# Substitutions in a minibinder against a YchJ-like domain

The surface covered by this binder spans helices and strands of a YchJ-like middle NTF2-like domain-containing protein from Gammaproteobacteria. The helical side presents acidic side chains alongside nonpolar ones, while the strands contribute aromatic rings, a leucine and further acidic groups.

Target sequence: MTEHQATPDLCPCGSQRAFTDCCLPLLNGTHQAATPEALMRSRYSAHATGNPEYVIATYHSSRHAAEFREDIEQACHDVCWQSLEIVETTPASRAITDDDQEGWVEFIAHFSEEGHPGQLHERSRFVREQGLWRYIDGSMNQHDTSQTTQPATRQTPVRNSVNVGRNDPCPCGSGKKYKKCCG

Starting binder, a helical design of 70 residues: PLSRREEMRRRIERAADEFIERNYDAIVARSGSDDPAAVIAAARSRLIRLAVIYYLFGQPPEYAFQQYLQ

Structure prediction before any mutation:
């Protein structure tokens, strides 16, 4: 291929593992997430690849996510997810056991919406429901106004983090060219 | 009674309209367009989309608006 298409089929979640060995088995139901981190990464990958059914299915039942199906579907189409950084998990992922019923993941996700950069920085709450990890967001996360002291200028312009050219297919899975979706 | 979705939509739309009212001049100036009505309609649409994204990720939808003027 003469255009840059050598982006490996790396998982969108930023783990540096192949998609087929990382989030895909969770997305297709072959495996269940063993930790809050694994669920967070898989939900991010579902958003990034346009899989709203997985997003709906992995919300805690108290969120009534099916009532928001149209909004979830639209968000998957409108947003190009560019990167995910897991900042911290509580407890640490390697320490999660079957006895753990609650966990938190702090993450930073970068996205583009109609060519405009955006960012989510959140500490998300996960709980077990019927033995399976689910996203609930019941934590008391607050926007930290002290962060308003960060420079108003962009810290770095968002360059494609996955070596995607402007005319390449967008990594978000929308089917649009990068420059018309994420770029 | 309103459904959960309708309540979310009403909250978001109200917040977007309030944000636009407070920031009207900045929104129009940033666009570089001489068609304020079109600029405001596009801003409203985008603010609502961003707010829905934040809501789906468990954040107050109004936090999305901080990124709009950056």
């Amino acid at each position: 291929m003469t255009e840059h298409q050598a982006t490996p089929d790396l998982c969108p979640c930023g783990s540096q593992r192949a998609f087929t060995d990382c989030c895909l088995p969770l997305l297709n139901g072959t495996h269940q997430a063993a930790t809050p981190e694994a669920l967070m990464r898989s939900r991010y990958s579902a958003h990034a690849t346009g899989n709203p059914e997985y997003v709906i299915a992995t919300y805690h039942s108290s969120r009534h996510a099916a009532e928001f199906r149209e909004d979830i579907e639209q968000a998957c189409h409108d947003v190009c997810w560019q990167s995910l950084e897991i900042v911290e998990t509580t407890p640490a992922s390697r320490a999660i056991t079957d006895d753990d019923q609650e966990g938190w993941v702090e993450f930073i996700a970068h996205f583009s919406e109609e060519g405009h950069p955006g960012q989510l920085h959140e500490r998300s709450r996960f709980v077990r429901e019927q033995g399976l990890w689910r996203y609930i967001d019941g934590s008391m996360n607050q926007h930290d106004t002290s962060q308003t002291t960060q420079p108003a200028t962009r810290q770095t312009p968002v360059r494609n983090s996955v070596n995607v050219g402007r005319n390449d297919p967008c990594p978000c899975g929308s089917g649009k060219k990068y420059k018309k979706c994420c770029g | 009674p309103l459904s959960r979705r309708e309540e979310m939509r009403r909250r978001i739309e109200r917040a977007a309209d309030e944000f636009i009212e407070r920031n009207y001049d900045a929104i129009v100036a940033r666009s570089g367009s001489d068609d304020p009505a079109a600029v405001i309609a596009a801003a409203r649409s985008r603010l609502i989309r961003l707010a829905v994204i934040y809501y789906l990720f468990g954040q107050p939808p109004e936090y999305a608006f901080q990124q709009y003027l950056q």

Every structure, and every gain, loss or tie, is computed rather than measured. Each candidate is built from, and compared with, the best design so far, called the reference. All substitutions are in the binder.

## Arg49Lys/Leu56Asp

Arg49Lys/Leu56Asp sharply lowers predicted affinity. In binder helix 2, Lys49 preserves the salt bridges to target Glu113 and Glu114. Asp56 gives up leucine's contact with target Ile72 and hydrogen-bonds to target His47 and Tyr59, and the binder shifts. Those bonds probably do not repay the cost of putting a charge in a nonpolar spot.

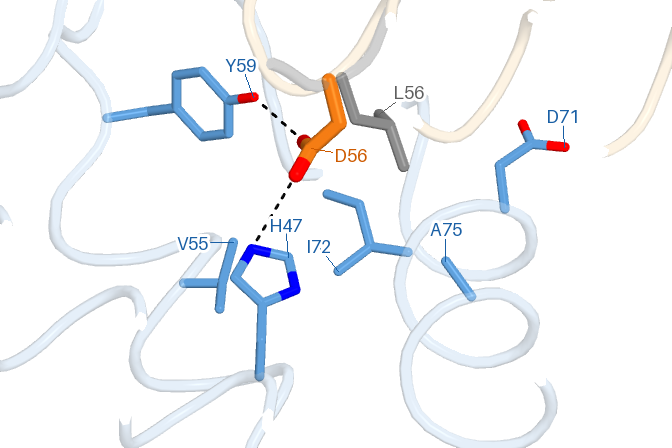
Leu56Asp near target His47, Tyr59 and Ile72, with the old side chain gray, the new one orange and target residues blue. Only one of the repeated predictions is pictured each time, with dashes for its possible hydrogen bonds; the discussion ignores those that don't recur across predictions.

## Arg46Asn/Ile53Trp

The Arg46Asn/Ile53Trp variant is predicted to be highly detrimental. In the reference, binder Arg46 pairs with target Glu113, and binder Ile53 rests against target Val79 and Trp81. The candidate cannot be placed reliably, so its contacts explain nothing, although tryptophan may simply be too bulky.

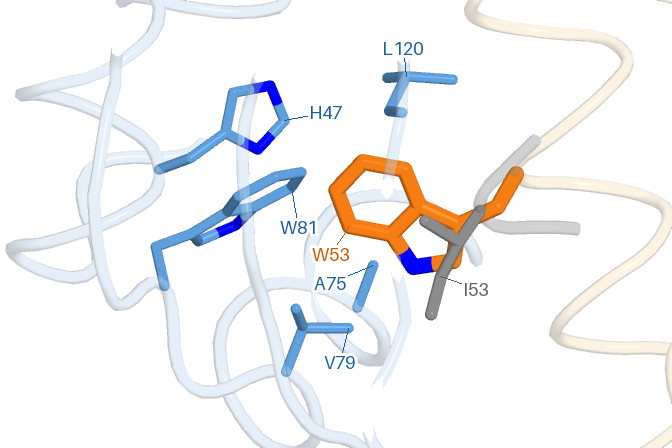
Ile53Trp near target Val79 and Trp81.

## Leu50Gly/Gln66Lys

Under Leu50Gly/Gln66Lys, predicted binding is worse. Binder position 50 loses its contact with target Phe111, while position 66, in helix 3, makes no lasting contact either way. The salt bridge from binder Arg46 also disappears. Glycine is a poor helix former and may loosen this part of helix 2.

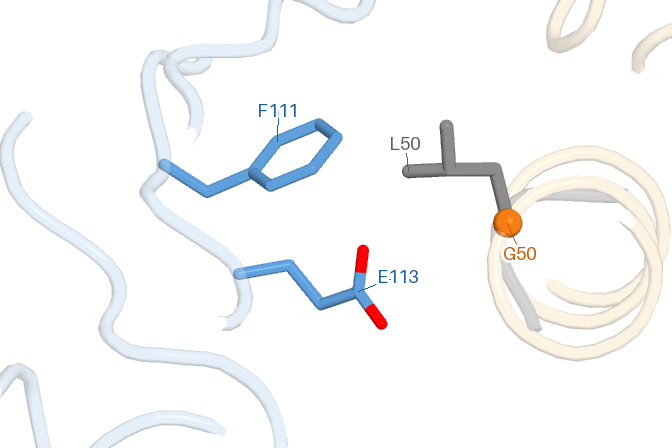
Leu50Gly near target Phe111 and Glu113.

## Arg46Lys/Phe57Ile

The Arg46Lys/Phe57Ile variant is expected to engage the target far less strongly than the reference. Binder Lys46 only grazes target Glu113 and His116. At the end of helix 2, Phe57 fills a pocket lined by target His47, Trp81, Phe107 and Leu120. Of these, Ile57 keeps only Leu120, lying instead toward Glu122 and Tyr135 as the binder moves. A shorter, branched side chain apparently cannot replace the ring.

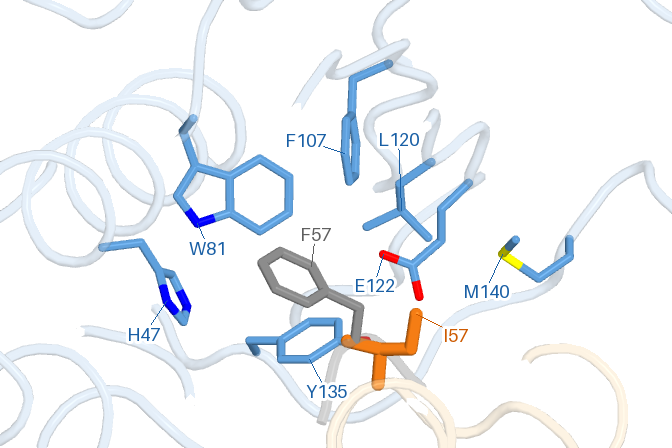
Phe57Ile among target His47, Trp81, Phe107 and Leu120.

## Arg5Glu/Met8Phe

With Arg5Glu/Met8Phe, the binder greatly underperforms the reference in prediction. In helix 1, Arg5 forms salt bridges with target Glu70 and Asp71, whereas Glu5 brings a negative charge up to them. Binder Phe8 touches target Phe68, as methionine did. Repulsion is the likelier cause of the loss, and the binder is displaced enough that its Gln67 leaves target Gly118 and Gln119.

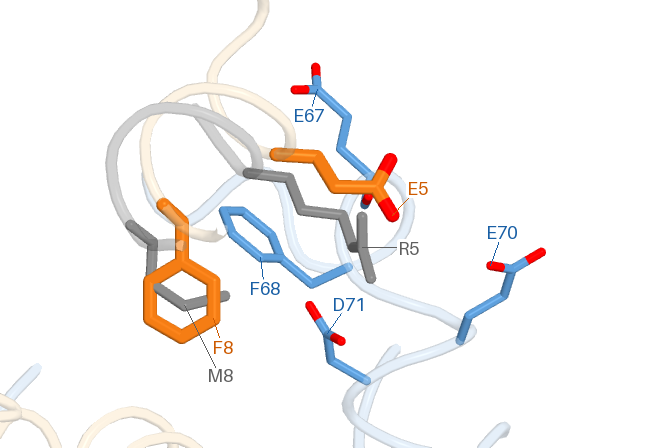
Arg5Glu/Met8Phe beside target Phe68, Glu70 and Asp71.

## Arg9His/Tyr54Phe

Arg9His/Tyr54Phe raises predicted affinity. Binder His9 replaces a salt bridge to target Asp71 with a hydrogen bond and close packing. Binder Phe54 stays against target Leu120 but lacks the hydroxyl that bonded to the Gln119 backbone. Binder Tyr63 also gains contact with target Met140. Snugger packing may outweigh the lost polar interactions, though neither substitution can be credited alone. Both are carried forward in the new reference.

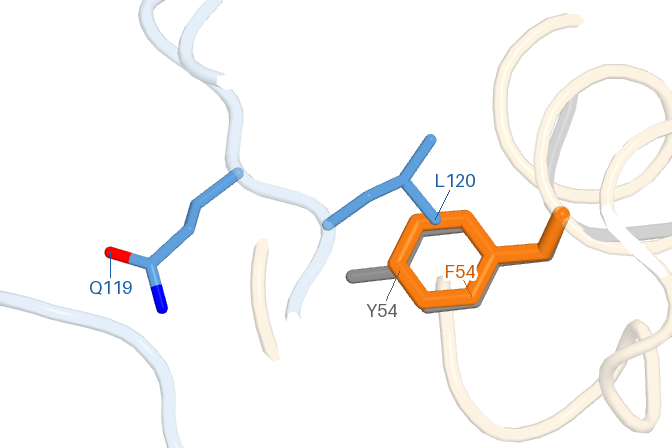
Tyr54Phe near target Gln119 and Leu120, with the old binder laid onto the new pose.

## Phe57Ile/Tyr68Phe

Phe57Ile/Tyr68Phe is computed to be strongly detrimental. Binder position 68 has no persistent target contact with either ring. Binder Ile57 again fails to reach target His47, Trp81 and Phe107, though its backbone still bonds to Tyr135. The repeated loss points to the vacated pocket.

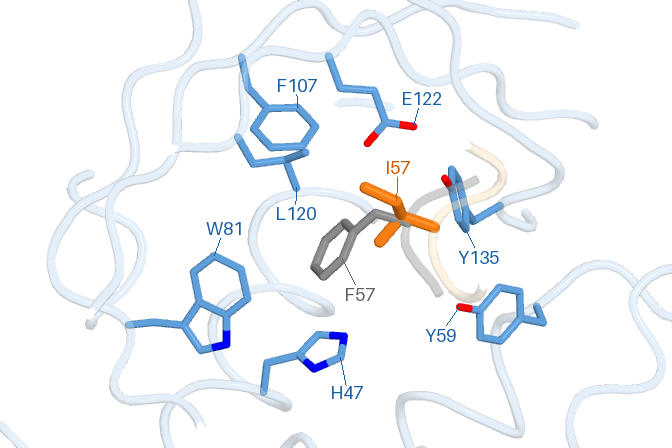
Phe57Ile near target His47, Trp81, Phe107 and Tyr135.

## Gln59Thr/Glu62Arg

Under Gln59Thr/Glu62Arg, predicted binding is essentially unaffected, and the reference stands. In the loop after helix 2, binder Thr59 retains the hydrogen bond to target Glu122 but not glutamine's packing against Glu122 and Met140. Binder position 62 stays clear of the target. Despite a shift in pose, a smaller polar group seems sufficient at 59.

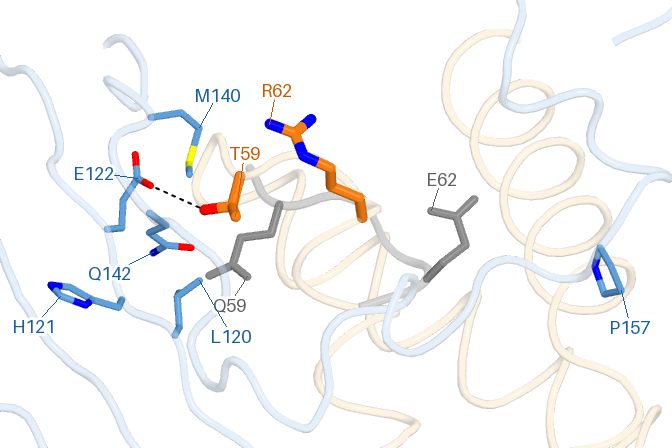
Gln59Thr/Glu62Arg, shown with target Glu122 and Met140.

## Arg4Gln/Phe57Val

The Arg4Gln/Phe57Val variant binds much less strongly than the reference in the model, and sits differently. Binder Gln4 loses arginine's contacts with target His64 and Phe68 and its salt bridge to Glu67, making only a backbone hydrogen bond to Glu67. Binder Val57, like isoleucine, misses the pocket's aromatic residues. Both losses may contribute.

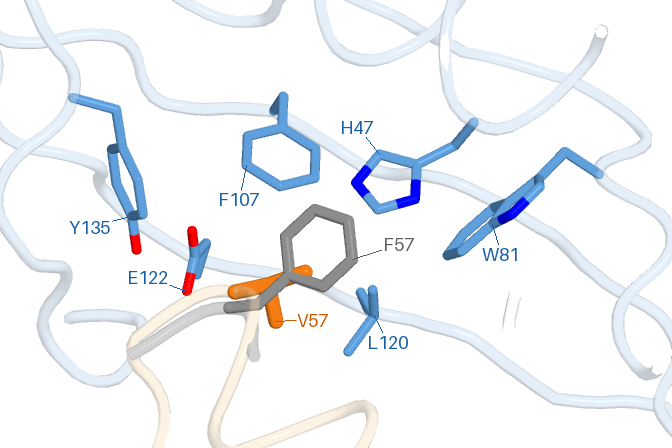
Phe57Val near target His47, Trp81, Phe107 and Leu120.

## Ile53Leu/Gly58Asp

With Ile53Leu/Gly58Asp, the binder is predicted to outperform the reference. Binder Ile53 touches only target Val79 in that design, but Leu53 also reaches Trp81 and Phe111, and binder Phe54 now meets Phe111 too. In the loop, Asp58 trades glycine's backbone bond to target Tyr135 for a bond to the Gly138 backbone, while lying against the similarly charged Asp137. Fuller hydrophobic packing plausibly drives the gain, but the substitutions are not separated. This candidate becomes the reference.

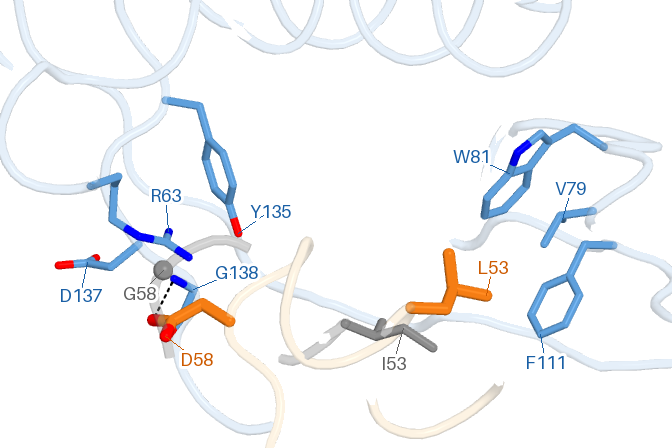
Ile53Leu/Gly58Asp with target Val79, Trp81, Phe111, Asp137 and Gly138.

## Arg46Ala/Glu62Val

Arg46Ala/Glu62Val leaves predicted affinity about the same and is not retained. Binder Ala46 gives up the salt bridge to target Glu113 and the contact with His116, and position 62 remains out of contact. Arg46 thus appears dispensable, suggesting that the earlier losses involving it owed more to Trp53 and Ile57.

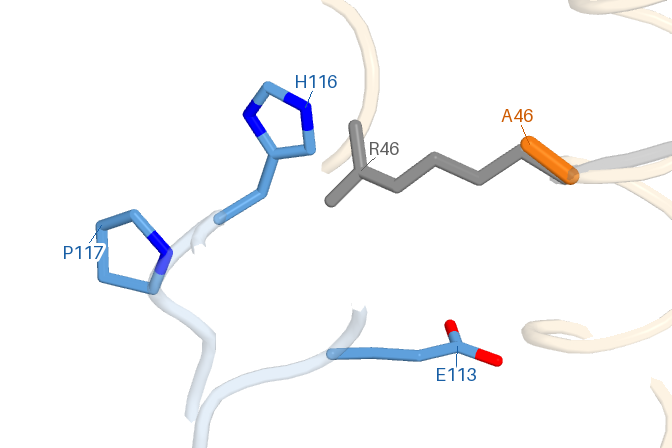
Arg46Ala near target Glu113 and His116.

## Phe57Trp/Glu62Arg

The computed effect of Phe57Trp/Glu62Arg is inconsequential, so the reference is kept. As the binder repositions, its Trp57 holds on to target His47, Phe107 and Leu120 and exchanges Trp81 for Met40. Binder Arg62 again makes no stable contact. The pocket seems to accept a larger aromatic ring without rewarding it.

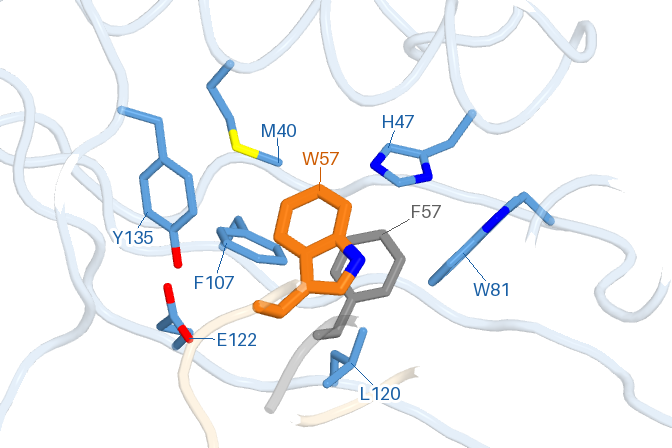
Phe57Trp among target Met40, His47, Trp81, Phe107 and Leu120.

## Arg5Leu/Leu53Val

Under Arg5Leu/Leu53Val, binding is expected to be worse. Binder Leu5 still touches target Phe68 but loses Glu70 and the salt bridge to Asp71. Binder Val53 keeps target Val79 and Trp81 but falls short of Phe111. The missing charge, the shorter reach or both could be responsible.

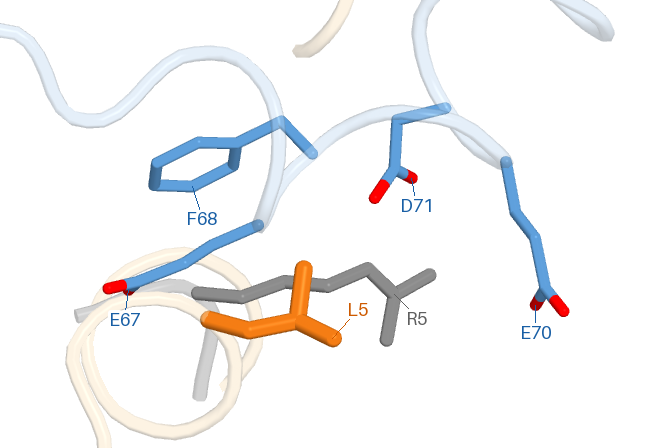
Arg5Leu near target Phe68, Glu70 and Asp71.

## Arg4His/Arg49Lys

The Arg4His/Arg49Lys variant is modelled to bind about as strongly as the reference, which remains in place. In a shifted pose, binder His4 stays against target His64 and Phe68 and hydrogen-bonds to Glu67 in place of the salt bridge. Binder Lys49 pairs with target Glu114 but no longer with Glu113. Tolerance of lysine here strengthens the case against Asp56 in the first candidate.

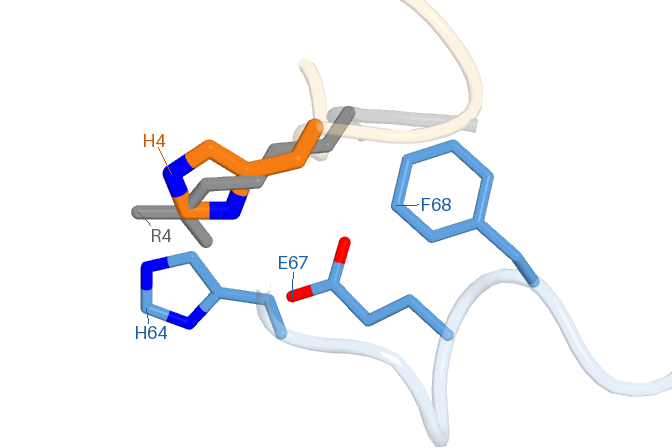
Arg4His beside target His64, Glu67 and Phe68.

## Leu56Arg/Gln59Glu

With Leu56Arg/Gln59Glu, the binder is predicted to fall far short of the reference. Binder Arg56 leaves target Ile72 and Tyr59 for a salt bridge with Glu122, while binder Glu59 loses its hydrogen bond to that same glutamate. The binder moves, drawing its Phe57 away from target His47, Trp81 and Phe107. A new ion pair apparently cannot offset the disrupted hydrophobic core.

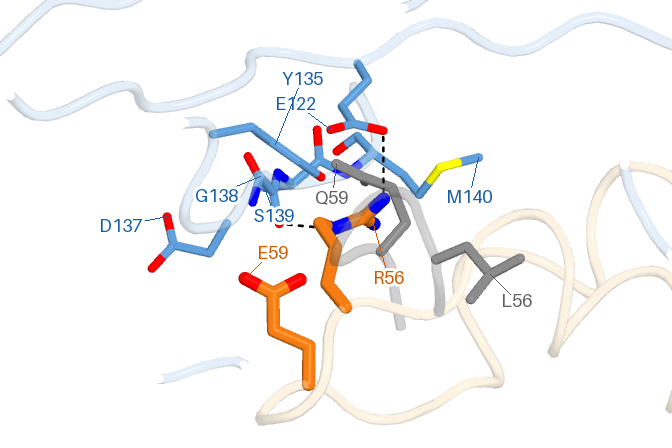
Leu56Arg/Gln59Glu near target Glu122, Gly138 and Met140, with the old binder laid onto the new pose.

## Arg5Tyr/Arg49Tyr

Arg5Tyr/Arg49Tyr greatly lowers predicted affinity. Binder Tyr5 lies against target Phe68 and Asp71, and binder Tyr49 against target Gln74 and Glu113, but the salt bridges at both positions are gone. Neutral rings seem poor substitutes for positive charge beside these acidic patches.

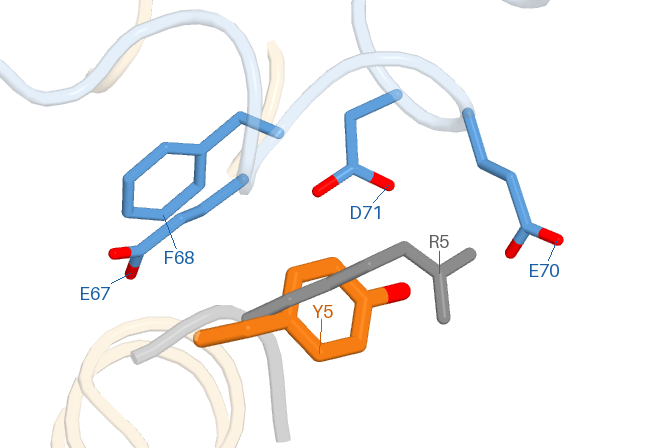
Arg5Tyr near target Phe68, Glu70 and Asp71.

## Leu50Ile/Asp58Ile

Leu50Ile/Asp58Ile makes little predicted difference and is not adopted. The pose changes, and binder Ile50 leaves target Phe111 and just brushes Glu113. Binder Ile58 exchanges the bond to target Gly138 and the repulsion from Asp137 for packing against Arg63, Tyr135 and Asp137. Unless these effects cancel, neither Asp58 nor the Phe111 contact from position 50 is essential.

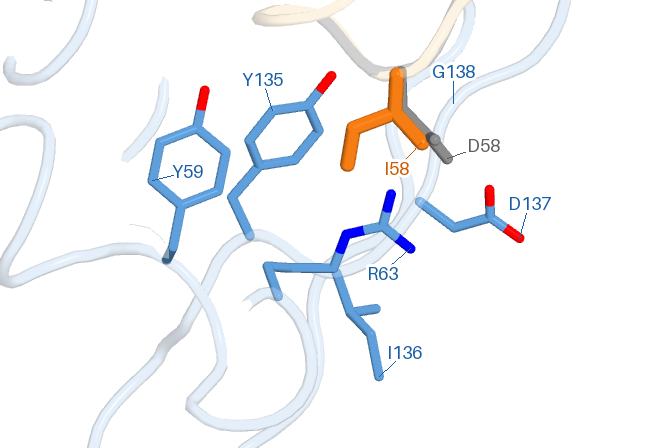
Asp58Ile near target Arg63, Tyr135 and Asp137, with the old binder laid onto the new pose.

## Arg49Val/Leu53Gln

Under Arg49Val/Leu53Gln, modelled binding is worse. Binder Val49 touches target Asp78 and Glu113 but cannot form salt bridges. Binder Gln53 loses target Phe111 and sets a polar amide against Val79 and Trp81, and the binder shifts. Either mismatch could account for the decline.

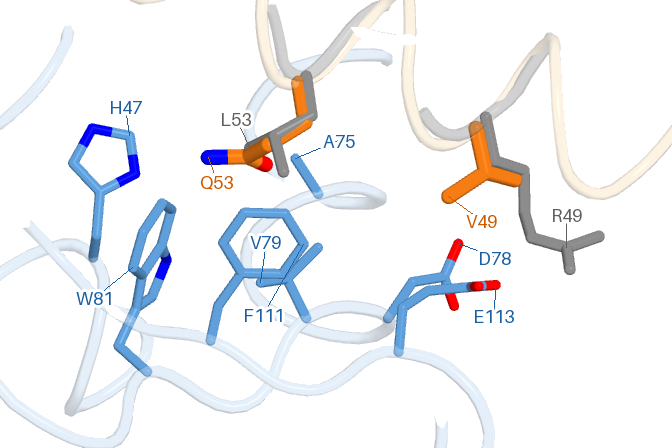
Arg49Val/Leu53Gln with target Asp78, Val79, Trp81, Phe111 and Glu113.

## What the target asks of a binder

The best design carries Arg9His/Ile53Leu/Tyr54Phe/Gly58Asp. It is predicted to bind far better than the starting design, with a confidently modelled interface.

Final sequence: PLSRREEMHRRIERAADEFIERNYDAIVARSGSDDPAAVIAAARSRLIRLAVLFYLFDQPPEYAFQQYLQ

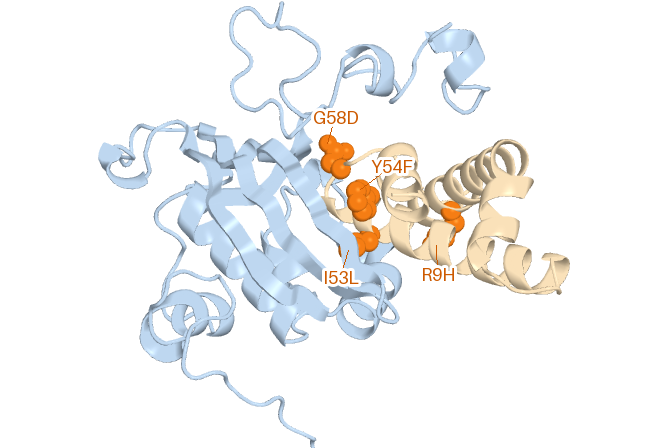
The final complex, with the target pale blue, the binder pale orange and side chains that differ from the start as orange spheres.

The predictions favor a hydrophobic core on binder helix 2. Position 57 calls for an aromatic ring, phenylalanine or tryptophan, in the pocket around target His47, Phe107 and Leu120. Leucine suits position 53, spanning target Val79, Trp81 and Phe111, and position 56, against target Ile72. Phenylalanine at 54 covers target Phe111 and Leu120.

Around this core, they favor arginine at binder position 5, facing target Asp71, and a positive charge at 49, facing target Glu113 and Glu114. Histidine serves at 9, arginine or histidine at 4, and a neutral hydrogen-bonding group at 59. Positions 46, 58 and 62 appear permissive.

Because substitutions come in pairs, these assignments are inferences. With that caution, the predictions argue against small branched side chains at 57, charge at 56, glycine at 50, tryptophan, valine or glutamine at 53, and loss of the positive charge at 5 or 49.